Edits to a minibinder against a DUF4178 domain-containing protein

The target is a DUF4178 domain-containing protein from Pseudomonadota, or possibly one domain of it.

Target sequence: MTAQFPEKIIYQGEELAMCTEPLEDYFSKGGIRPCFRRSSTALWRRYIGSWEIVDDRLYLTGLEAWLEDGTKATTAMIFPAFPDKIFAQWYSGQLRIPQGELVEYIHMGYGSTYERDLLLEVRCGAVVETSVRHNDVLASDGDDGLPF

Starting minibinder sequence: SVKFTKQQAKMRDKLIFFLMEKRDQLEAQGDKKGAAGMFKLIFDYAQAFGSGSNATPEQVDAKALKLLEKYFPQFAEGFKELVEKLRAEAAAQ

A model of the two together, with the target as the first chain:
């Protein structure tokens, strides 16, 4: 699996990259996955979700994806009764939001490390703990950046 | 619409936690249809508090209890007892 494009999350007014896929958990619990068009090996899930933390609760606010017939996918195709934002009550786990400069590039999933991780612990959609993990003291052997 | 108090939000979280544990029990027992039905019930329950509707938290809880009595009677008493316990704890503060 190649390196994957992250999700988007608004947290405290700032749009950040999120290396966690809460909508996949919805599909695993029996939610109906739209027939998303294949686009890139860097986007195996075939969509990019937009999320927001409001009052310590996780919401799905948008979807960037296309269907196989070429029409643009919307959250209403998954959640037709909720045209605005959807409370992610199905999700329990850790949201990983990398911050700072790239420390080590890994061409697999979300394996790359950044100087810090903002970690949000979520239980049934509610943020129950927030922490920062520092990774810059764990820098890889001699790899200070990735030439492309 | 009426904003949740901090206490009402915590009560909602605990009730959702209870129901999700029951959904997980159904799935672990191999009752996929039951787990899916419970998931739908929980999803609707959780979204009702963010809709901006005129329903009170008590009305939302009562609707959920009616659905549990009809479709998951084995869990209805436990849910009802938890609602009563949490309200009693809130009133004692």
């Amino acid at each position: 699996m190649t390196a994957q494009f992250p999700e988007k999350i608004i947290y405290q007014g700032e749009e950040l990259a999120m290396c966690t896929e809460p909508l996949e958990d919805y599909f695993s619990k029996g939610g109906i996955r739209p027939c998303f068009r294949r686009s890139s090996t860097a986007l195996w899930r075939r969509y990019i979700g937009s999320w927001e933390i409001v009052d310590d609760r996780l919401y799905l606010t948008g979807l960037e994806a296309w269907l196989e017939d070429g029409t643009k996918a919307t959250t209403a195709m998954i959640f037709p009764a909720f045209p605005d934002k959807i409370f992610a009550q199905w999700y329990s786990g850790q949201l990983r939001i990398p911050q700072g400069e790239l420390v080590e590039y890994i061409h697999m999933g979300y394996g790359s490390t950044y100087e810090r991780d903002l970690l949000l612990e979520v239980r049934c959609g509610a943020v129950v703990e927030t922490s920062v993990r520092h990774n810059d003291v764990l820098a890889s052997d001699g790899d200070d950046g990735l030439p492309f | 619409s009426v904003k949740f108090t901090k206490q009402q939000a915590k009560m909602r979280d605990k009730l959702i936690f209870f129901l999700m544990e029951k959904r997980d029990q159904l799935e672990a027992q191999g009752d996929k249809k039951g787990a899916a039905g419970m998931f739908k019930l929980i999803f609707d329950y959780a979204q009702a508090f963010g809709s901006g509707s005129n329903a009170t938290p008590e009305q939302v809880d009562a609707k959920a209890l009616k659905l549990l009595e009809k479709y998951f009677p084995q869990f209805a008493e436990g849910f009802k007892e938890l609602v009563e316990k949490l309200r009693a704890e809130a009133a004692a503060q």

Every structure and binding effect described here is a computational prediction, not a measurement.

The first step is Phe39Ile, in the binder's second helix, and predicted affinity falls sharply relative to the starting design, which serves as the parent sequence. Phe39 rests against the target's Tyr26, Lys29 and Trp90, while the variant cannot be placed reliably. Isoleucine is also hydrophobic, but probably lacks the reach and flat face these neighbours need.

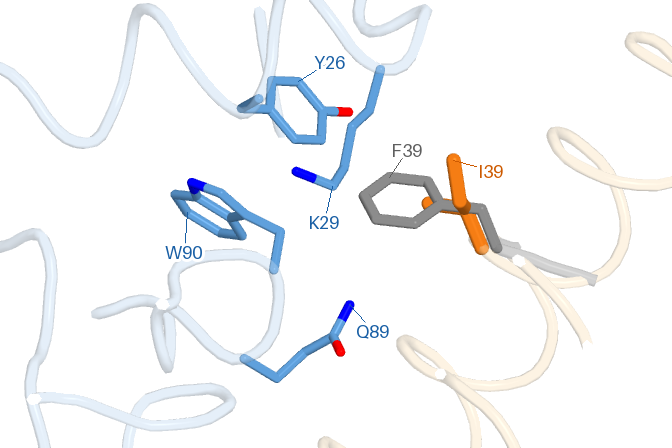
Phe39Ile laid onto the parent sequence's pose, with the old side chain gray, the new one orange, and target Tyr26, Lys29, Gln89 and Trp90 blue. In every panel, a dashed line is a polar contact in that particular model; the text follows the consensus of the predictions, so the two can differ.

With Arg23Met in the first helix and Ile42Met in the second, the computed strength of binding shrinks. Arg23 lies against target Lys29 and Ile42 against target Gln89. The variant has no dependable pose, and the loss cannot be assigned to either methionine.

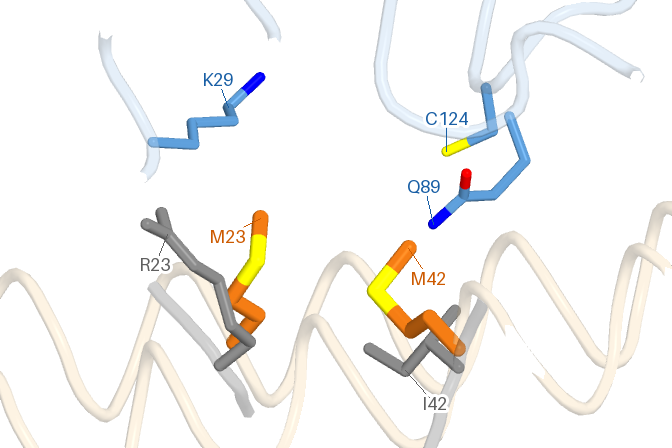
Arg23Met and Ile42Met, with target Lys29, Gln89 and Cys124.

For Gln47Ser, in the second helix, the predicted binding outcome is a loss against the parent sequence. Gln47 contacts the target's Phe82 and Phe87 and hydrogen-bonds to the latter's backbone. Serine is probably too short to do the same, though the variant's placement is uncertain.

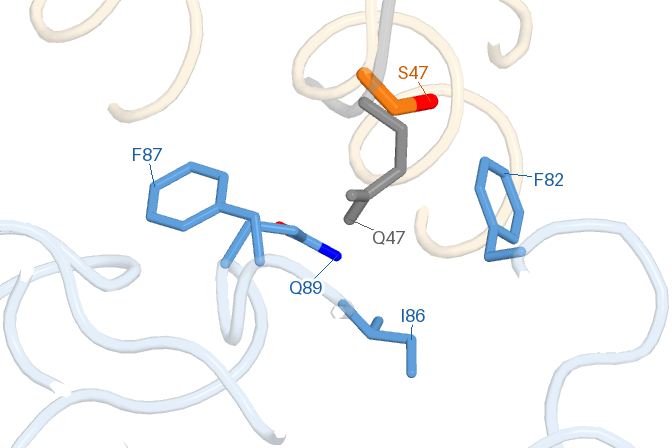
Gln47Ser laid onto the parent sequence's pose, with target Phe82, Ile86, Phe87 and Gln89.

Phe43Asp and Ala46Gln, both in the second helix, make a much weaker binder by the model's reckoning. Phe43 nestles among target Phe79, Phe82, Ile86, Gln89 and Trp90, and Ala46 sits against target Phe87 and Gln89. No trustworthy pose emerges. A charge in that largely nonpolar patch, or extra bulk in alanine's place, could be responsible.

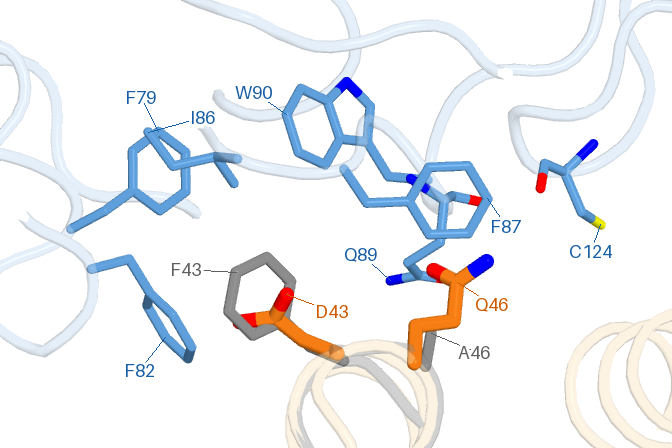
Phe43Asp and Ala46Gln laid onto the parent sequence's pose, with target residues including Phe79, Phe82, Phe87 and Trp90.

For Arg12Met, in the first helix, predicted affinity falls. Arg12 sits near the target's Arg57, so removing its positive charge might be expected to relieve repulsion. The variant's position is unresolved, and the contacts do not explain the loss.

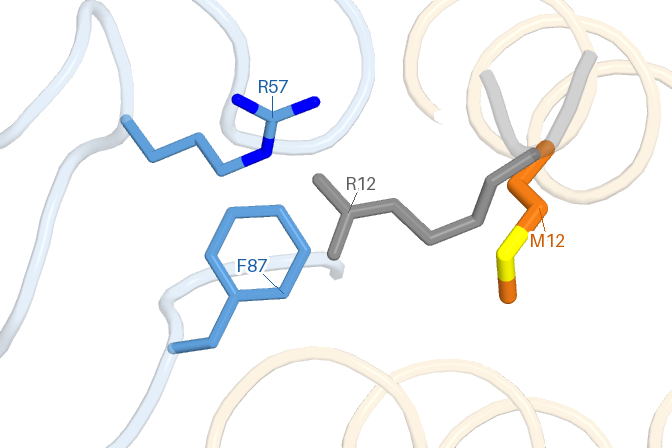
Arg12Met, with target Arg57 and Phe87.

For Phe17Ile, also in the first helix, the modelled strength of binding grows greatly, and this variant becomes the parent sequence. Both side chains meet target Arg123 and Cys124. Elsewhere, binder Ile16 gains contact with target Gln89, binder Met20 reaches target Lys29, and binder Arg12 is no longer close to target Arg57. The smaller, branched residue may let the whole helix settle more comfortably.

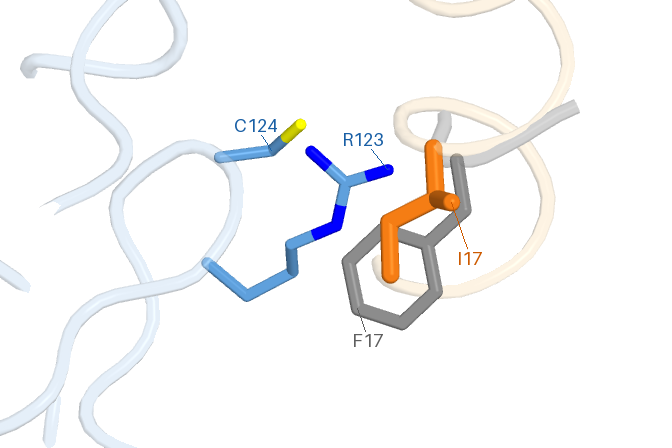
Phe17Ile, with target Arg123 and Cys124.

The next step pairs Glu21His in the first helix with Phe43Leu in the second, and the predicted binding outcome is a large loss. In the parent sequence, Glu21 forms a salt bridge with target Arg123 and Phe43 occupies the target's aromatic patch. The variant cannot be positioned with confidence. Losing the negative charge, the ring or both may account for the result.

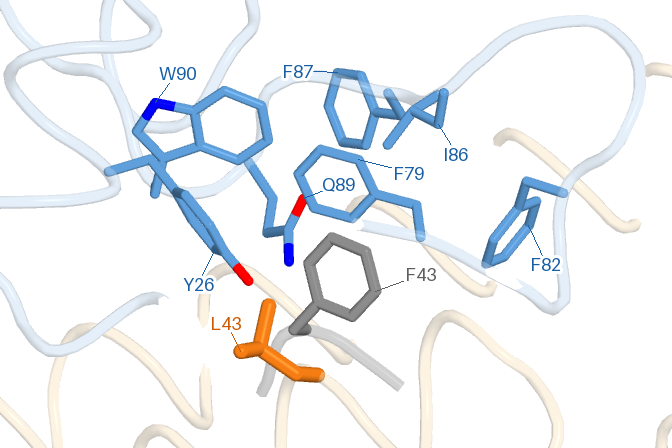
Phe43Leu, with target residues including Tyr26, Phe79, Phe82 and Trp90.

Gly50Asp, in the loop after the second helix, gives a weaker binder than the parent sequence by the model's reckoning. Gly50 grazes target Phe82, whereas the aspartate brushes target Tyr59 and Lys85 without forming a salt bridge. The loop may be giving up glycine's backbone freedom for little return.

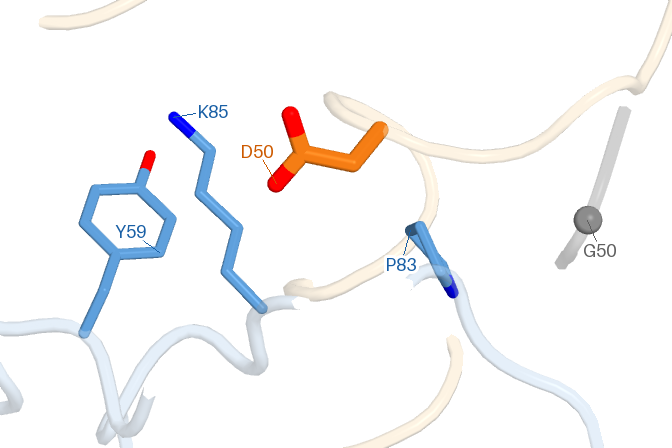
Gly50Asp, with the old binder laid onto the new pose, beside target Tyr59, Pro83 and Lys85.

For Ile42Thr, predicted affinity rises, and the edit joins Phe17Ile in the parent sequence. Isoleucine presses against target Gln89, while threonine only skims it, and binder Met20 gains contact with target Trp90. A smaller, more polar side chain may suit the neighbouring glutamine and leave room for closer packing nearby.

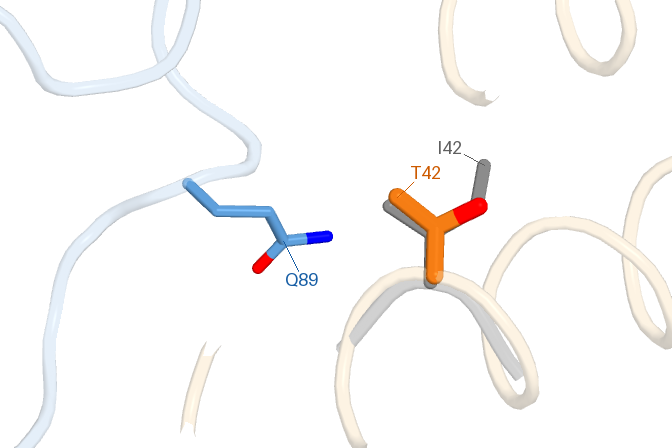
Ile42Thr, with target Gln89.

For Asp13Asn, in the first helix, the computed strength of binding shrinks. The salt bridge to target Arg57 gives way to a contact with target Ala126, and the backbone hydrogen bond from binder Ala9 to that arginine also disappears. Asparagine is nearly the same size as aspartate, which points to charge as the useful property here.

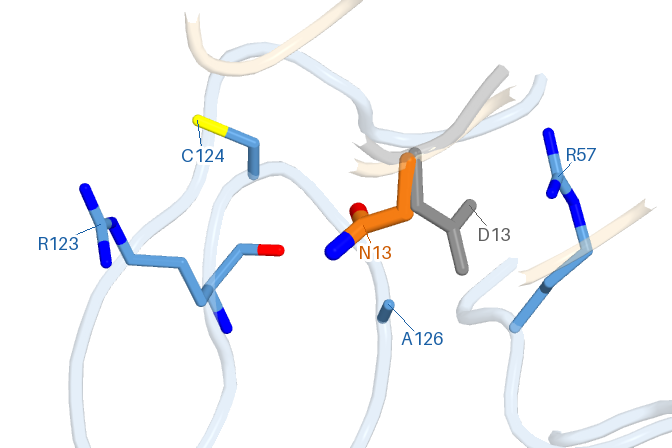
Asp13Asn, with target Arg57, Arg123, Cys124 and Ala126.

For Glu21Tyr together with Arg23Gln, the predicted binding outcome is a loss. Neither new residue keeps a lasting contact, so Glu21's salt bridge to target Arg123 and Arg23's contact with target Lys29 both go. Binder Met20 also parts from that lysine. The first helix seems less well anchored, though each edit's share is unknown.

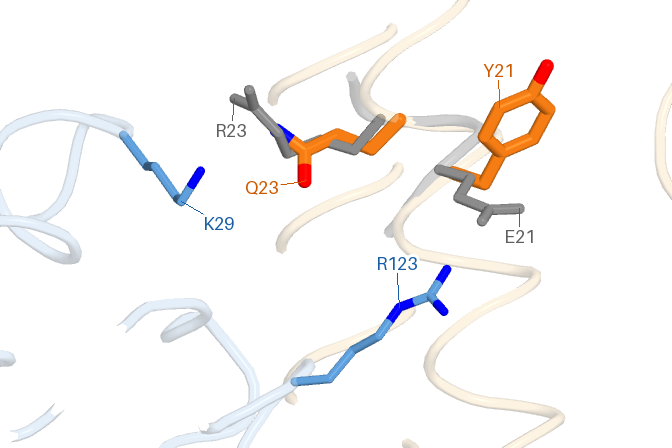
Glu21Tyr and Arg23Gln, with target Lys29 and Arg123.

By the model's reckoning, Glu21Asp is about as good a binder as the parent sequence, and it is not carried forward. The shorter acid still pairs with target Arg123, although binder Met20 loses touch with target Trp90. Alongside the paired edits that put histidine or tyrosine here, this suggests that charge matters more than length.

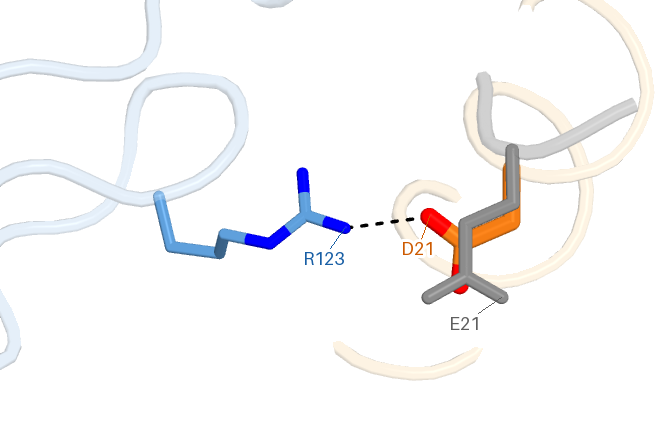
Glu21Asp, with target Arg123.

For Ile16Asn, in the first helix, predicted affinity stays about level, and the parent sequence keeps isoleucine. Packing against target Gln89 is replaced by glancing contacts with target Phe87 and Cys124. This position apparently depends little on being hydrophobic.

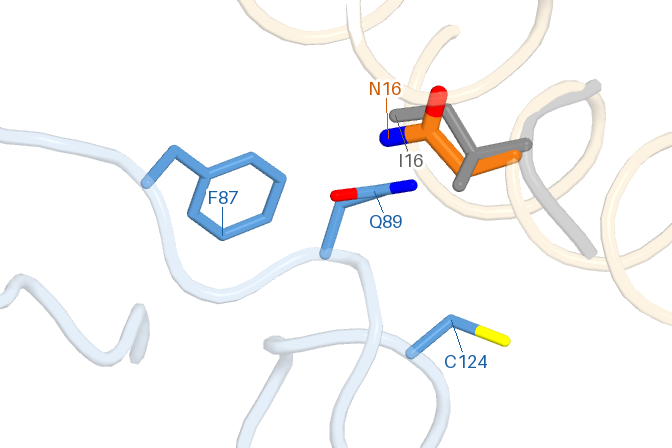
Ile16Asn, with target Phe87, Gln89 and Cys124.

For Ala46Val, the modelled strength of binding shrinks severely. Valine keeps alanine's contact with target Gln89 but loses target Phe87. Binder Gln47 loses both its packing and its backbone hydrogen bond to that phenylalanine, and binder Phe43 separates from target Ile86. The added methyl groups probably wedge the second helix away from the target loop, a reading that also fits the earlier variant containing Ala46Gln.

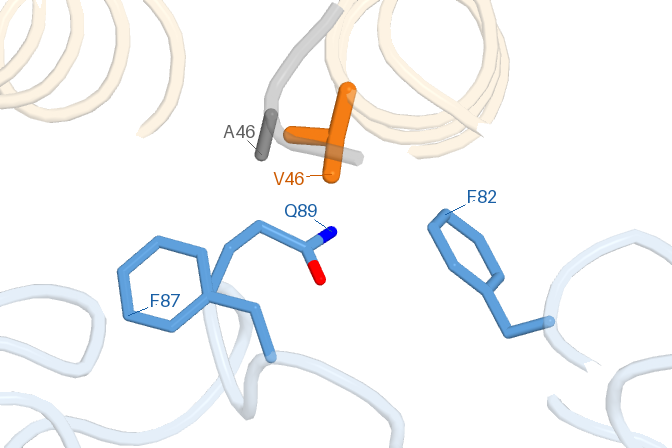
Ala46Val, with target Phe82, Phe87 and Gln89.

For Arg23His, the predicted binding outcome is a wash, leaving the parent sequence unchanged. Histidine lies against target Lys29 as arginine does, while binder Met20 loses target Trp90. Maintaining contact with the lysine may count for more than arginine's charge.

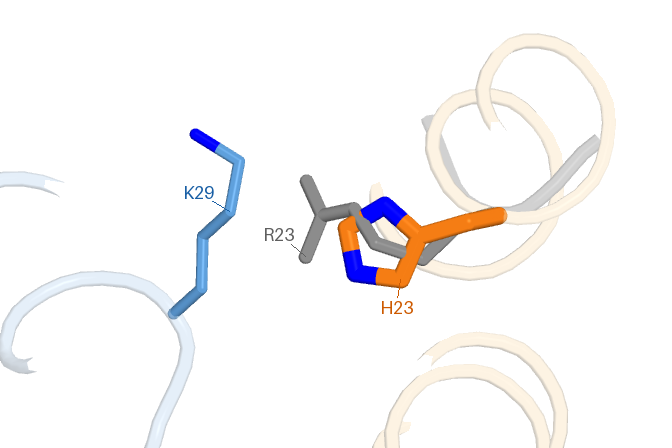
Arg23His, with target Lys29.

Met20Arg in the first helix and Thr42Ser in the second make a far weaker binder by the model's reckoning. Met20 fits among target Lys29, Trp90 and Cys124. Arginine keeps the cysteine contact and hydrogen-bonds to the tryptophan's backbone, but brings a positive charge close to the lysine. Binder Ile16 and Arg23 also lose target Gln89 and Lys29, respectively. Serine, like threonine, only skims target Gln89, so repulsion at binder position 20 is the likelier cause, although neither edit is tested alone.

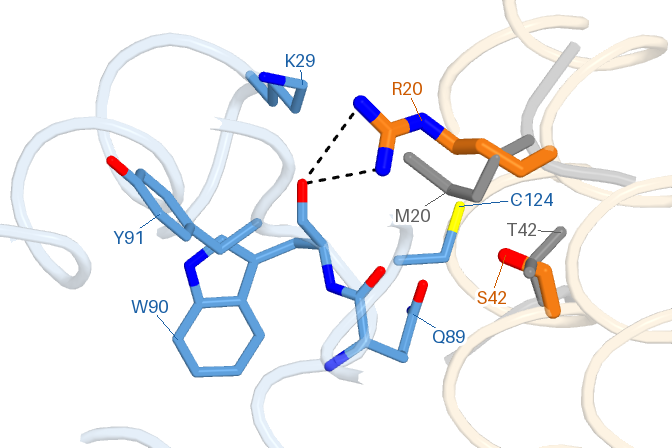
Met20Arg and Thr42Ser, with target Lys29, Gln89, Trp90, Tyr91 and Cys124.

With Arg12Gln in the first helix and Phe49Pro in the loop after the second, predicted affinity rises, and both edits are kept. Neither old residue has a stable target contact in the parent sequence. Gln12 now hydrogen-bonds to target Arg57, which Pro49 lightly touches. Binder Asp13 gains target Ala126, while binder Met20 loses target Trp90. Glutamine accepts a hydrogen bond far more readily than the methionine tried earlier, and proline may stiffen the loop, but their contributions cannot be separated.

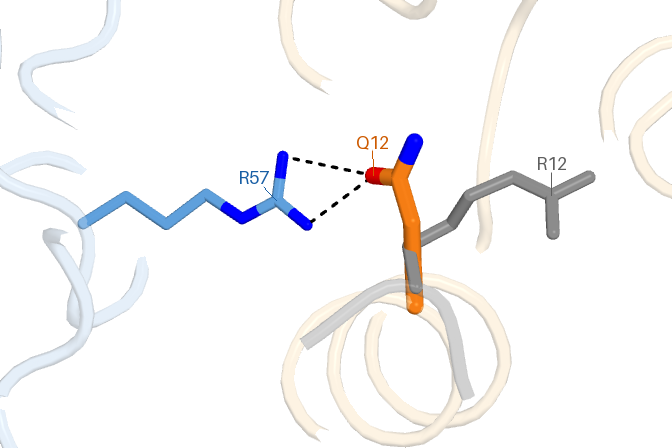
Arg12Gln, with target Arg57.

The best design overall carries Arg12Gln, Phe17Ile, Ile42Thr and Phe49Pro. It is predicted to bind far better than the starting design, and its interface is modelled with confidence.

Final sequence: SVKFTKQQAKMQDKLIIFLMEKRDQLEAQGDKKGAAGMFKLTFDYAQAPGSGSNATPEQVDAKALKLLEKYFPQFAEGFKELVEKLRAEAAAQ

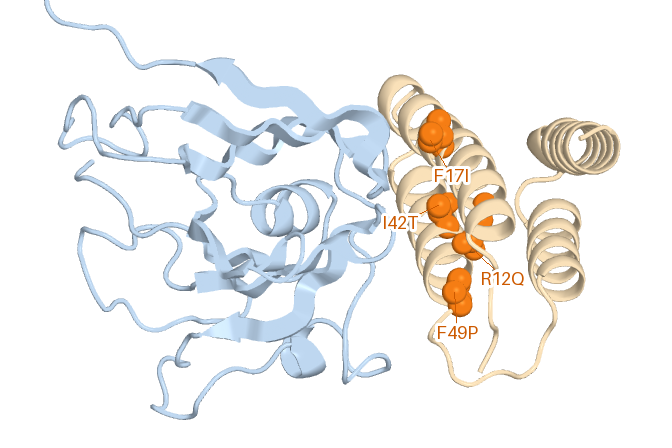
The whole final complex, with the target pale blue, the binder pale orange and the side chains that differ from the start as orange spheres.

Against this target, the predictions favor a second helix that brings aromatic rings to aromatic surfaces: binder Phe39 beside target Tyr26 and Trp90, and binder Phe43 in the patch around target Phe79, Phe82 and Ile86, though position 43 is only ever edited alongside another. They also favor a small alanine at binder position 46, a glutamine at 47 that reaches the backbone of target Phe87, and threonine over isoleucine at binder position 42.

On the binder's first helix, they favor isoleucine over phenylalanine at 17, methionine at 20, and acids at 13 and probably 21 to pair with target Arg57 and Arg123. Glutamine at binder position 12 is favored in company with proline at 49, while 16 tolerates asparagine and 23 tolerates histidine. The predictions argue against adding bulk at 46, shortening 47, neutralizing 13, removing either aromatic anchor, or placing methionine at 12 or aspartate at 50, and, less certainly, against a positive charge at 20 beside target Lys29.